The target is NADH dehydrogenase [ubiquinone] 1 alpha subcomplex assembly factor 3.

Target sequence: MDMLGQTPAPSTSVDICSSDGFKLNSGVSIYDGNGVLLVGGEAFAWQPWGPELRLVNAKGQWEVSEEAFAVLDLLWPRPDLLILGLGPEMRPLSPAMRRYLGSLGLRVEVLDTRNAASQFNMLATERGVDEVAAALIPIGWREGIGANYD

Starting minibinder, the first working design: MTEEEVEEIIKSVPKSKEGVKITPNDGSPLTKEIVLRRIKDLAKGDAKEIAEVIVDKAFEEAGGDDPQFLLMAVKALHAFKKYLEEEKKKQ

This is the structural model for those sequences.
């Protein structure tokens, strides 16, 4: 669990993408069908969806509440790049979502979650976790159901 | 940005299971100290006292609901950051 003595080890890579969560190099696990938000070496369980909150709009585009990304806007130093993993498959972002993320000063790389995790691992190692963030939906996620099914 | 504007933003955040949920990685309740640690650079200089007031007000309004507290705090601090950016443009 604690790879750096008594200070918590930073979360700099995703070791496992499972259908209902993630395991990180720091020993942190994200459970119960939650996504993960990886910023500055910290990991948050992340759920931008819910009974009244869809991830995919009527046009088939990925679009969530701006609050899902508000933590990214508060960071200093602000990351330059966001790796966004949309779950089992990639989809285009809505124009509004692209404009919003752009307004935060972020470049966005959009991928399915397995590929997004791989890309995050490589780039976080090369550039540091202060410059690259990730927001990942579990690979088992399905609209209307989530990723924690029976 | 006025105190009334801060309160309006905080109270506009959904207070139920309908809102976006962001929870600390260790499952512990999110505290004011965690939020302040993550935004310490925003809290430098002239903005520090205002940012601390914003966090305090969000904590009170959330009433012990830590995911709600996080969303309220970051939404209000985001608005405060935009206010600061707009003030720079007026120079």
């Amino acid at each position: 669990m604690d790879m750096l003595g008594q200070t918590p080890a930073p979360s700099t890579s995703v070791d496992i993408c499972s259908s209902d969560g993630f395991k990180l190099n720091s020993g942190v696990s994200i459970y119960d069908g939650n996504g993960v938000l990886l910023v500055g070496g910290e990991a948050f369980a992340w759920q931008p969806w819910g009974p009244e909150l869809r991830l995919v709009n009527a046009k088939g585009q990925w679009e969530v509440s701006e609050e899902a990304f508000a933590v990214l806007d508060l960071l200093w130093p602000r990351p330059d790049l966001l790796i966004l993993g949309l779950g089992p498959e990639m989809r285009p972002l809505s124009p509004a979502m692209r404009r919003y993320l752009g307004s935060l000063g972020l470049r966005v790389e959009v991928l399915d979650t397995r590929n997004a995790a791989s890309q995050f691992n490589m780039l976080a190692t090369e550039r540091g976790v202060d410059e690259v963030a990730a927001a990942l939906i579990p690979i088992g996620w399905r609209e209307g159901i989530g990723a924690n099914y029976d | 940005m006025t105190e009334e504007e801060v309160e309006e933003i905080i109270k506009s955040v959904p207070k139920s299971k309908e809102g976006v949920k962001i929870t600390p990685n260790d499952g512990s309740p999110l505290t004011k100290e965690i939020v302040l640690r993550r935004i310490k650079d925003l809290a430098k200089g002239d903005a520090k006292e205002i940012a601390e007031v914003i966090v305090d007000k969000a904590f009170e309004e959330a009433g012990g609901d830590d995911p709600q507290f996080l969303l309220m705090a970051v939404k209000a601090l985001h608005a405060f950051k935009k206010y600061l950016e707009e003030e720079k443009k007026k120079q």

All structures and binding outcomes here are computed, and none has been checked by experiment.

## Variant 1: G19→I

Binder G19 sits in a loop and only grazes target L53. G19→I likely makes the binder neither tighter nor looser than the working design, which stays unchanged. The isoleucine rests against target G50 and P51, a loop surface that may be too shallow to reward extra bulk.

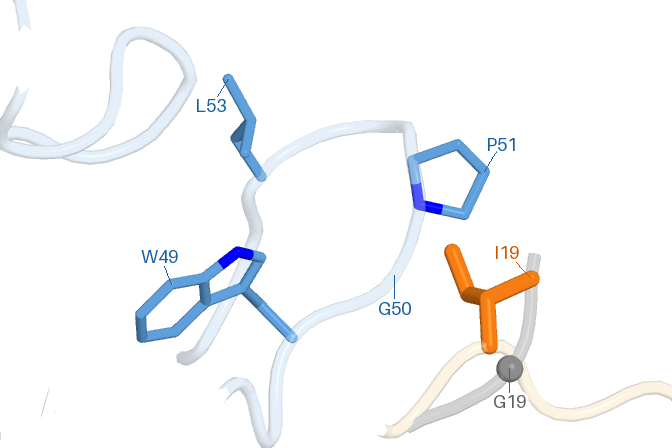
G19→I beside target G50, P51 and L53, with the old side chain gray, the new one orange and target residues blue. Each close-up shows one of several predicted models, with close polar atoms joined by dashes; the discussion ignores those that don't recur across predictions.

## Variant 2: K21→R and L70→P

Binder K21, in the strand, shares a backbone hydrogen bond with target Q47, while binder L70, in helix 4, brushes target V71. The pair is predicted to underperform the working design and is dropped. No reliable bound structure emerges. Proline disrupting the helix is a plausible cause, but neither mutation is tested alone.

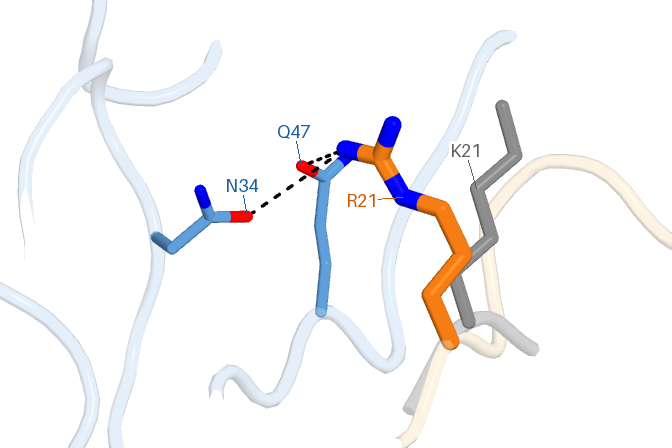
K21→R near target N34 and Q47.

## Variant 3: R38→E and L70→M

Binder R38, in helix 2, forms a salt bridge with target E42, and binder L70 lightly touches target V71. With both mutations, the variant is expected to equal the working design in binding, so neither is kept. E38 now faces the like charge of target E42, but binder R37 takes over the salt bridge and M70 meets target F44. These changes may cancel out.

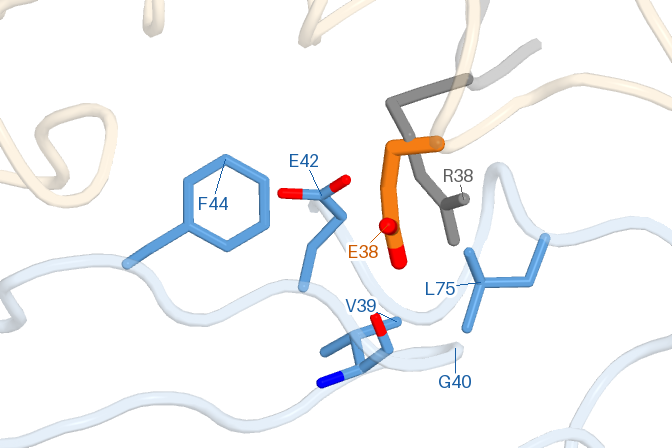
R38→E near target E42, F44 and L75.

## Variant 4: I39→V

Binder I39, in helix 2, lies against target L74. I39→V likely leaves binding about level with the working design, and isoleucine stays. The variant cannot be placed on the target with confidence, so it is uncertain whether the shorter valine preserves the contact.

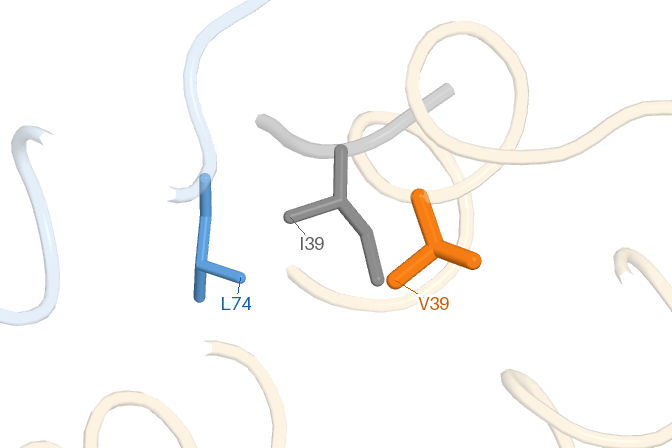
I39→V beside target L74, overlaid on the working design's pose.

## Variant 5: K17→L and H78→Y

Binder loop residue K17 skims target P51, while binder H78, in helix 4, touches and hydrogen-bonds to target D73. This combination ranks below the working design in predicted binding and is set aside. Its placement is unreliable. The larger tyrosine may fail to reproduce histidine's bond, though K17→L could also be responsible.

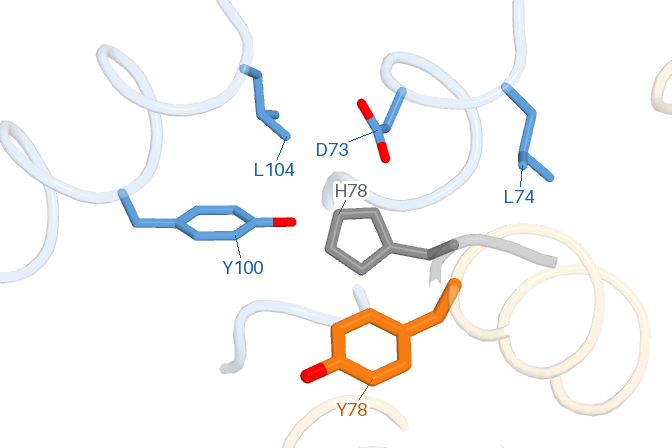
H78→Y near target D73, L74, Y100 and L104, overlaid on the working design's pose.

## Variant 6: R38→L

Binder R38, the salt-bridge partner of target E42, now changes alone. Given R38→L, the variant is expected to far surpass the working design in binding, and it takes over that role.

The leucine nestles against target F44 and L75, and its backbone hydrogen-bonds to that of target W76. Binder I34 also reaches target F44, binder I22 reaches target V71, and binder N25 adds a hydrogen bond to target A43, although binder K75 loses its salt bridge with target E67. This largely nonpolar patch appears to suit leucine better than either arginine or glutamate.

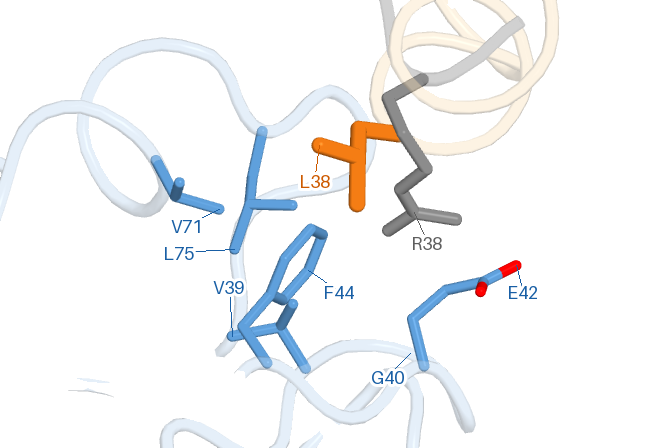
R38→L among target E42, F44, V71 and L75.

## Variant 7: I22→R

Binder I22 points from the strand into a cluster of target L37, F44, W46, A68 and V71. I22→R likely makes a far looser binder than the working design and is rejected. No dependable complex is obtained, probably because burying a long, charged side chain among hydrophobic groups is costly.

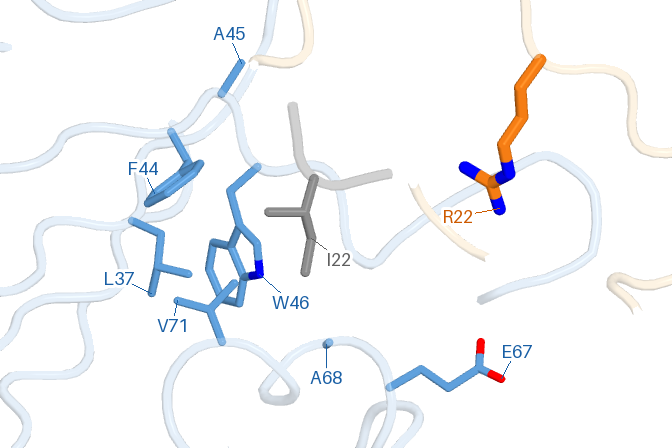
I22→R among target L37, F44, W46, A68 and V71, overlaid on the working design's pose.

## Variant 8: V74→I

Binder V74, in helix 4, contacts target A70, D73 and L74. Set against the working design, V74→I is predicted to underperform, so valine stays. Isoleucine retains target A70 and L74 but loses D73, and binder I22 loses target V71. The extra carbon may push apart helices that already fit closely.

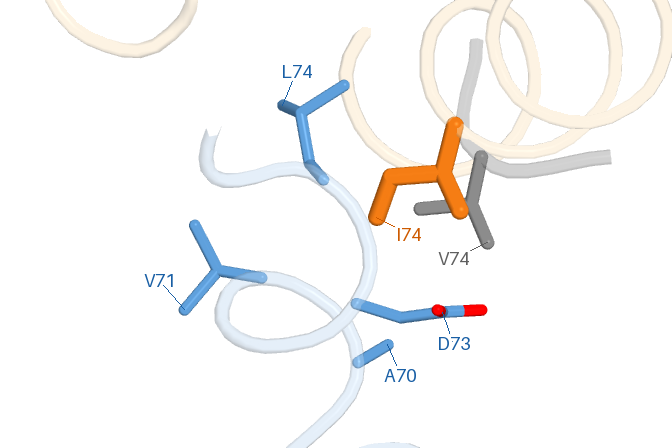
V74→I against target A70, V71, D73 and L74.

## Variant 9: N25→A

Binder N25, in the loop after the strand, touches target V28 and A43 and bonds to the A43 backbone through both its backbone and side chain. With N25→A, the variant is expected to bind far better than the working design, and replaces it.

Alanine keeps the backbone bond and sits against target A43 and F44. Binder E18 gains contact with target P51, while binder I22 and L70 lose target V71. A small nonpolar residue may fit the target strand more easily, without the cost of stripping water from an amide, though the contacts alone do not explain so large a gain.

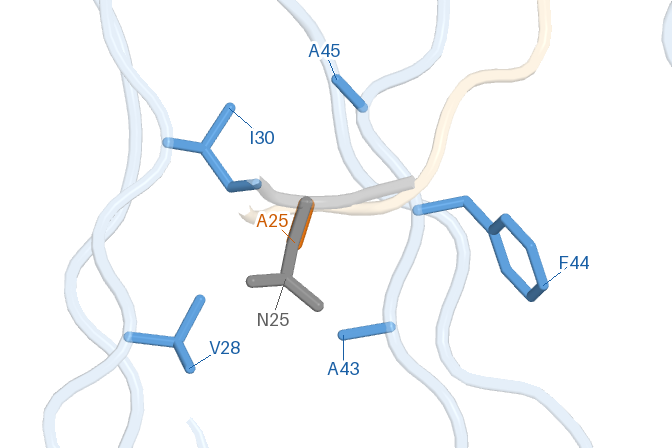
N25→A near target V28, I30, A43 and F44.

## Variant 10: E18→I

Binder loop residue E18 leans on target P51. E18→I likely makes the binder much looser than the working design and is discarded. Isoleucine makes only glancing contact with target S65 and E67, and binder K17 loses target S65. New contacts from binder S16 to target E67 and binder A25 to target I30 apparently do not compensate. These polar surroundings may suit a purely hydrophobic side chain poorly.

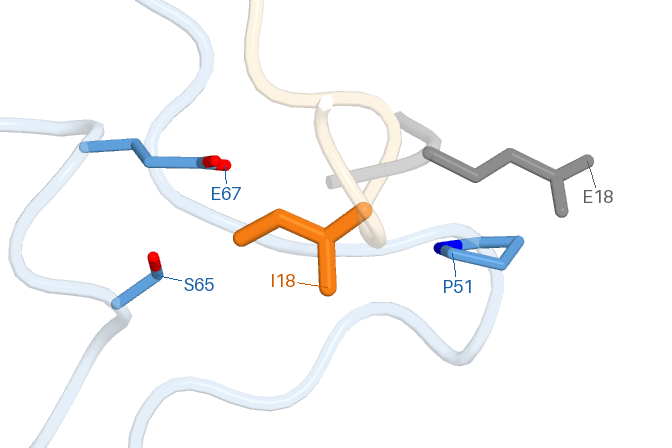
E18→I near target P51, S65 and E67.

## Variant 11: E18→T and P67→L

Binder E18 touches target P51, whereas binder P67, in helix 4, has no steady partner. The pair is predicted to outperform the working design, and both mutations are carried forward.

T18 fits against target S65 and E67 and hydrogen-bonds to the latter, which binder L67 only grazes. Binder S16 also bonds to target E67, and binder I22 and L70 regain target V71, while binder K17 loses target S65 and E67. Threonine's hydroxyl may supply what isoleucine lacks, but replacing proline could also help the helix, so the credit cannot be assigned.

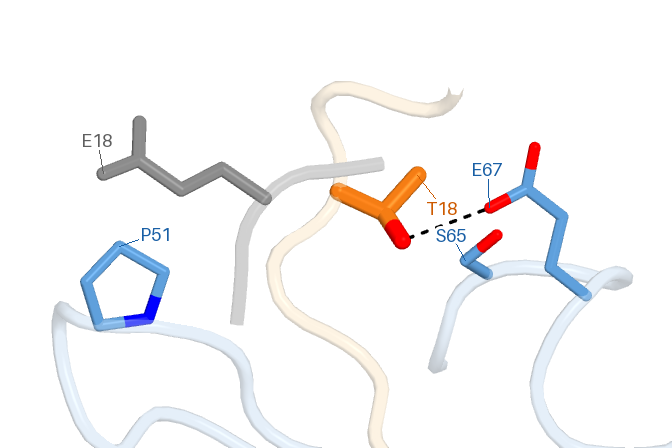
E18→T near target P51, S65 and E67.

## Variant 12: V20→N

Binder V20, just before the strand, rests on target P48 and A68. V20→N likely neither tightens nor loosens binding relative to the working design, so valine remains. Asparagine still touches target P48 and hydrogen-bonds to the backbones of target W49 and A68, apparently an even trade for nonpolar contact.

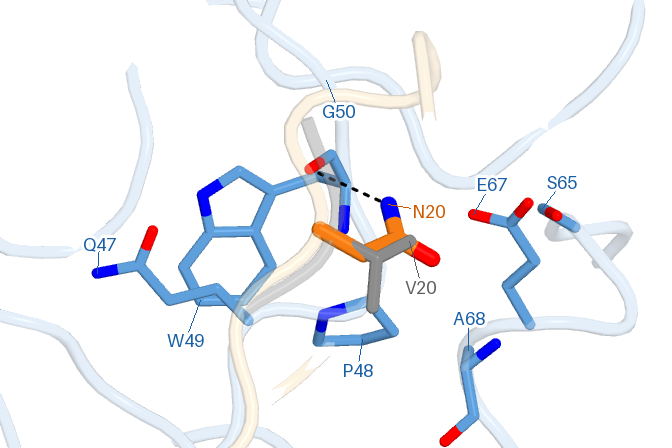
V20→N near target P48, W49 and A68.

## Variant 13: V20→A and V35→F

Binder V20 contacts target P48 and A68, and binder V35, in helix 2, contacts target L74. Given both mutations, the variant is expected to fall short of the working design in binding and is dropped. A20 scarcely reaches target Q47 and A68, while F35 still meets target L74. Binder P24 and L38 gain target F44, but binder I22 loses target W46. Either a gap left by alanine or crowding by phenylalanine could be the cause.

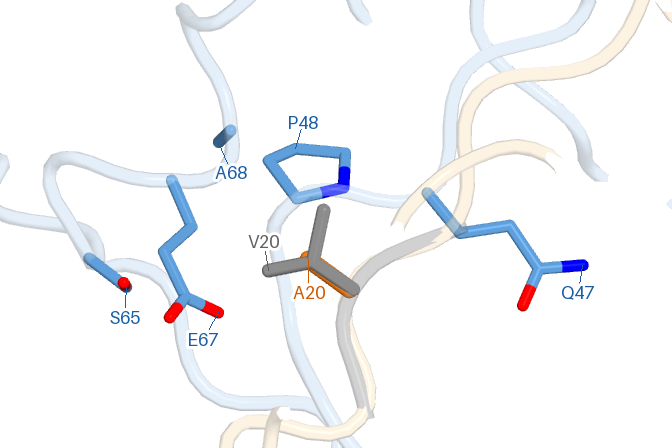
V20→A near target Q47, P48 and A68.

## Variant 14: L71→N

Binder L71, in helix 4, lies along target E67. L71→N likely binds about as tightly as the working design and is not adopted. Asparagine keeps that contact and adds a hydrogen bond, and binder L67 settles against the same glutamate. The new bond may gain little over bonding to water.

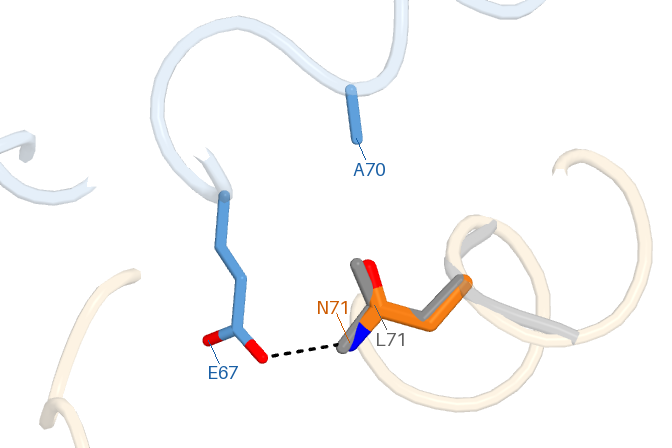
L71→N beside target E67 and A70.

## Variant 15: T18→S and F59→K

Binder T18 touches target S65 and hydrogen-bonds to target E67, while binder F59, in helix 3, has no lasting target contact. The pair is predicted to match the working design, which is retained. Serine keeps the hydrogen bond but loses the packing, K59 stays off the interface, and binder H78 gains a bond to the backbone of target D73. This suggests that threonine's hydroxyl matters more than its methyl group.

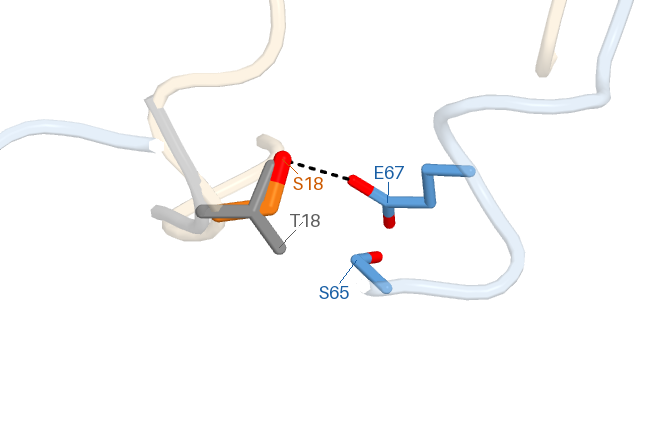
T18→S beside target S65 and E67.

## The resulting design

The best design carries E18→T, N25→A, R38→L and P67→L. It is predicted to bind far better than the start, with a confidently modelled interface.

Final sequence: MTEEEVEEIIKSVPKSKTGVKITPADGSPLTKEIVLRLIKDLAKGDAKEIAEVIVDKAFEEAGGDDLQFLLMAVKALHAFKKYLEEEKKKQ

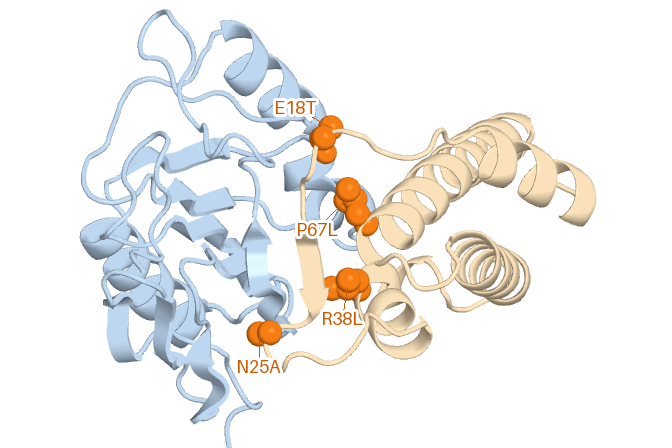
The final complex, with the target pale blue, the binder pale orange and side chains that differ from the start as orange spheres.

## What this target wants

The predictions favor a binder whose backbone at positions 21, 23 and 25 pairs with target Q47, A45 and A43, beside a hydrophobic core. In that core, binder I22 fills the cluster around target F44 and W46, and binder L38 lies on target L74 and L75. Small side chains do well where the fit seems close: alanine over asparagine at binder position 25, and valine over isoleucine at 74.

At the rim, the favored designs offer target E67 a hydroxyl from binder position 18 and keep binder H78 against target D73. Binder position 20 accepts valine or asparagine, but extra hydrogen bonds there or at 71 bring no predicted gain. The predictions argue against charge at binder positions 22 and 38 and isoleucine at 18. Less certainly, since they come from paired mutations, they also discourage alanine at 20 and proline at 70.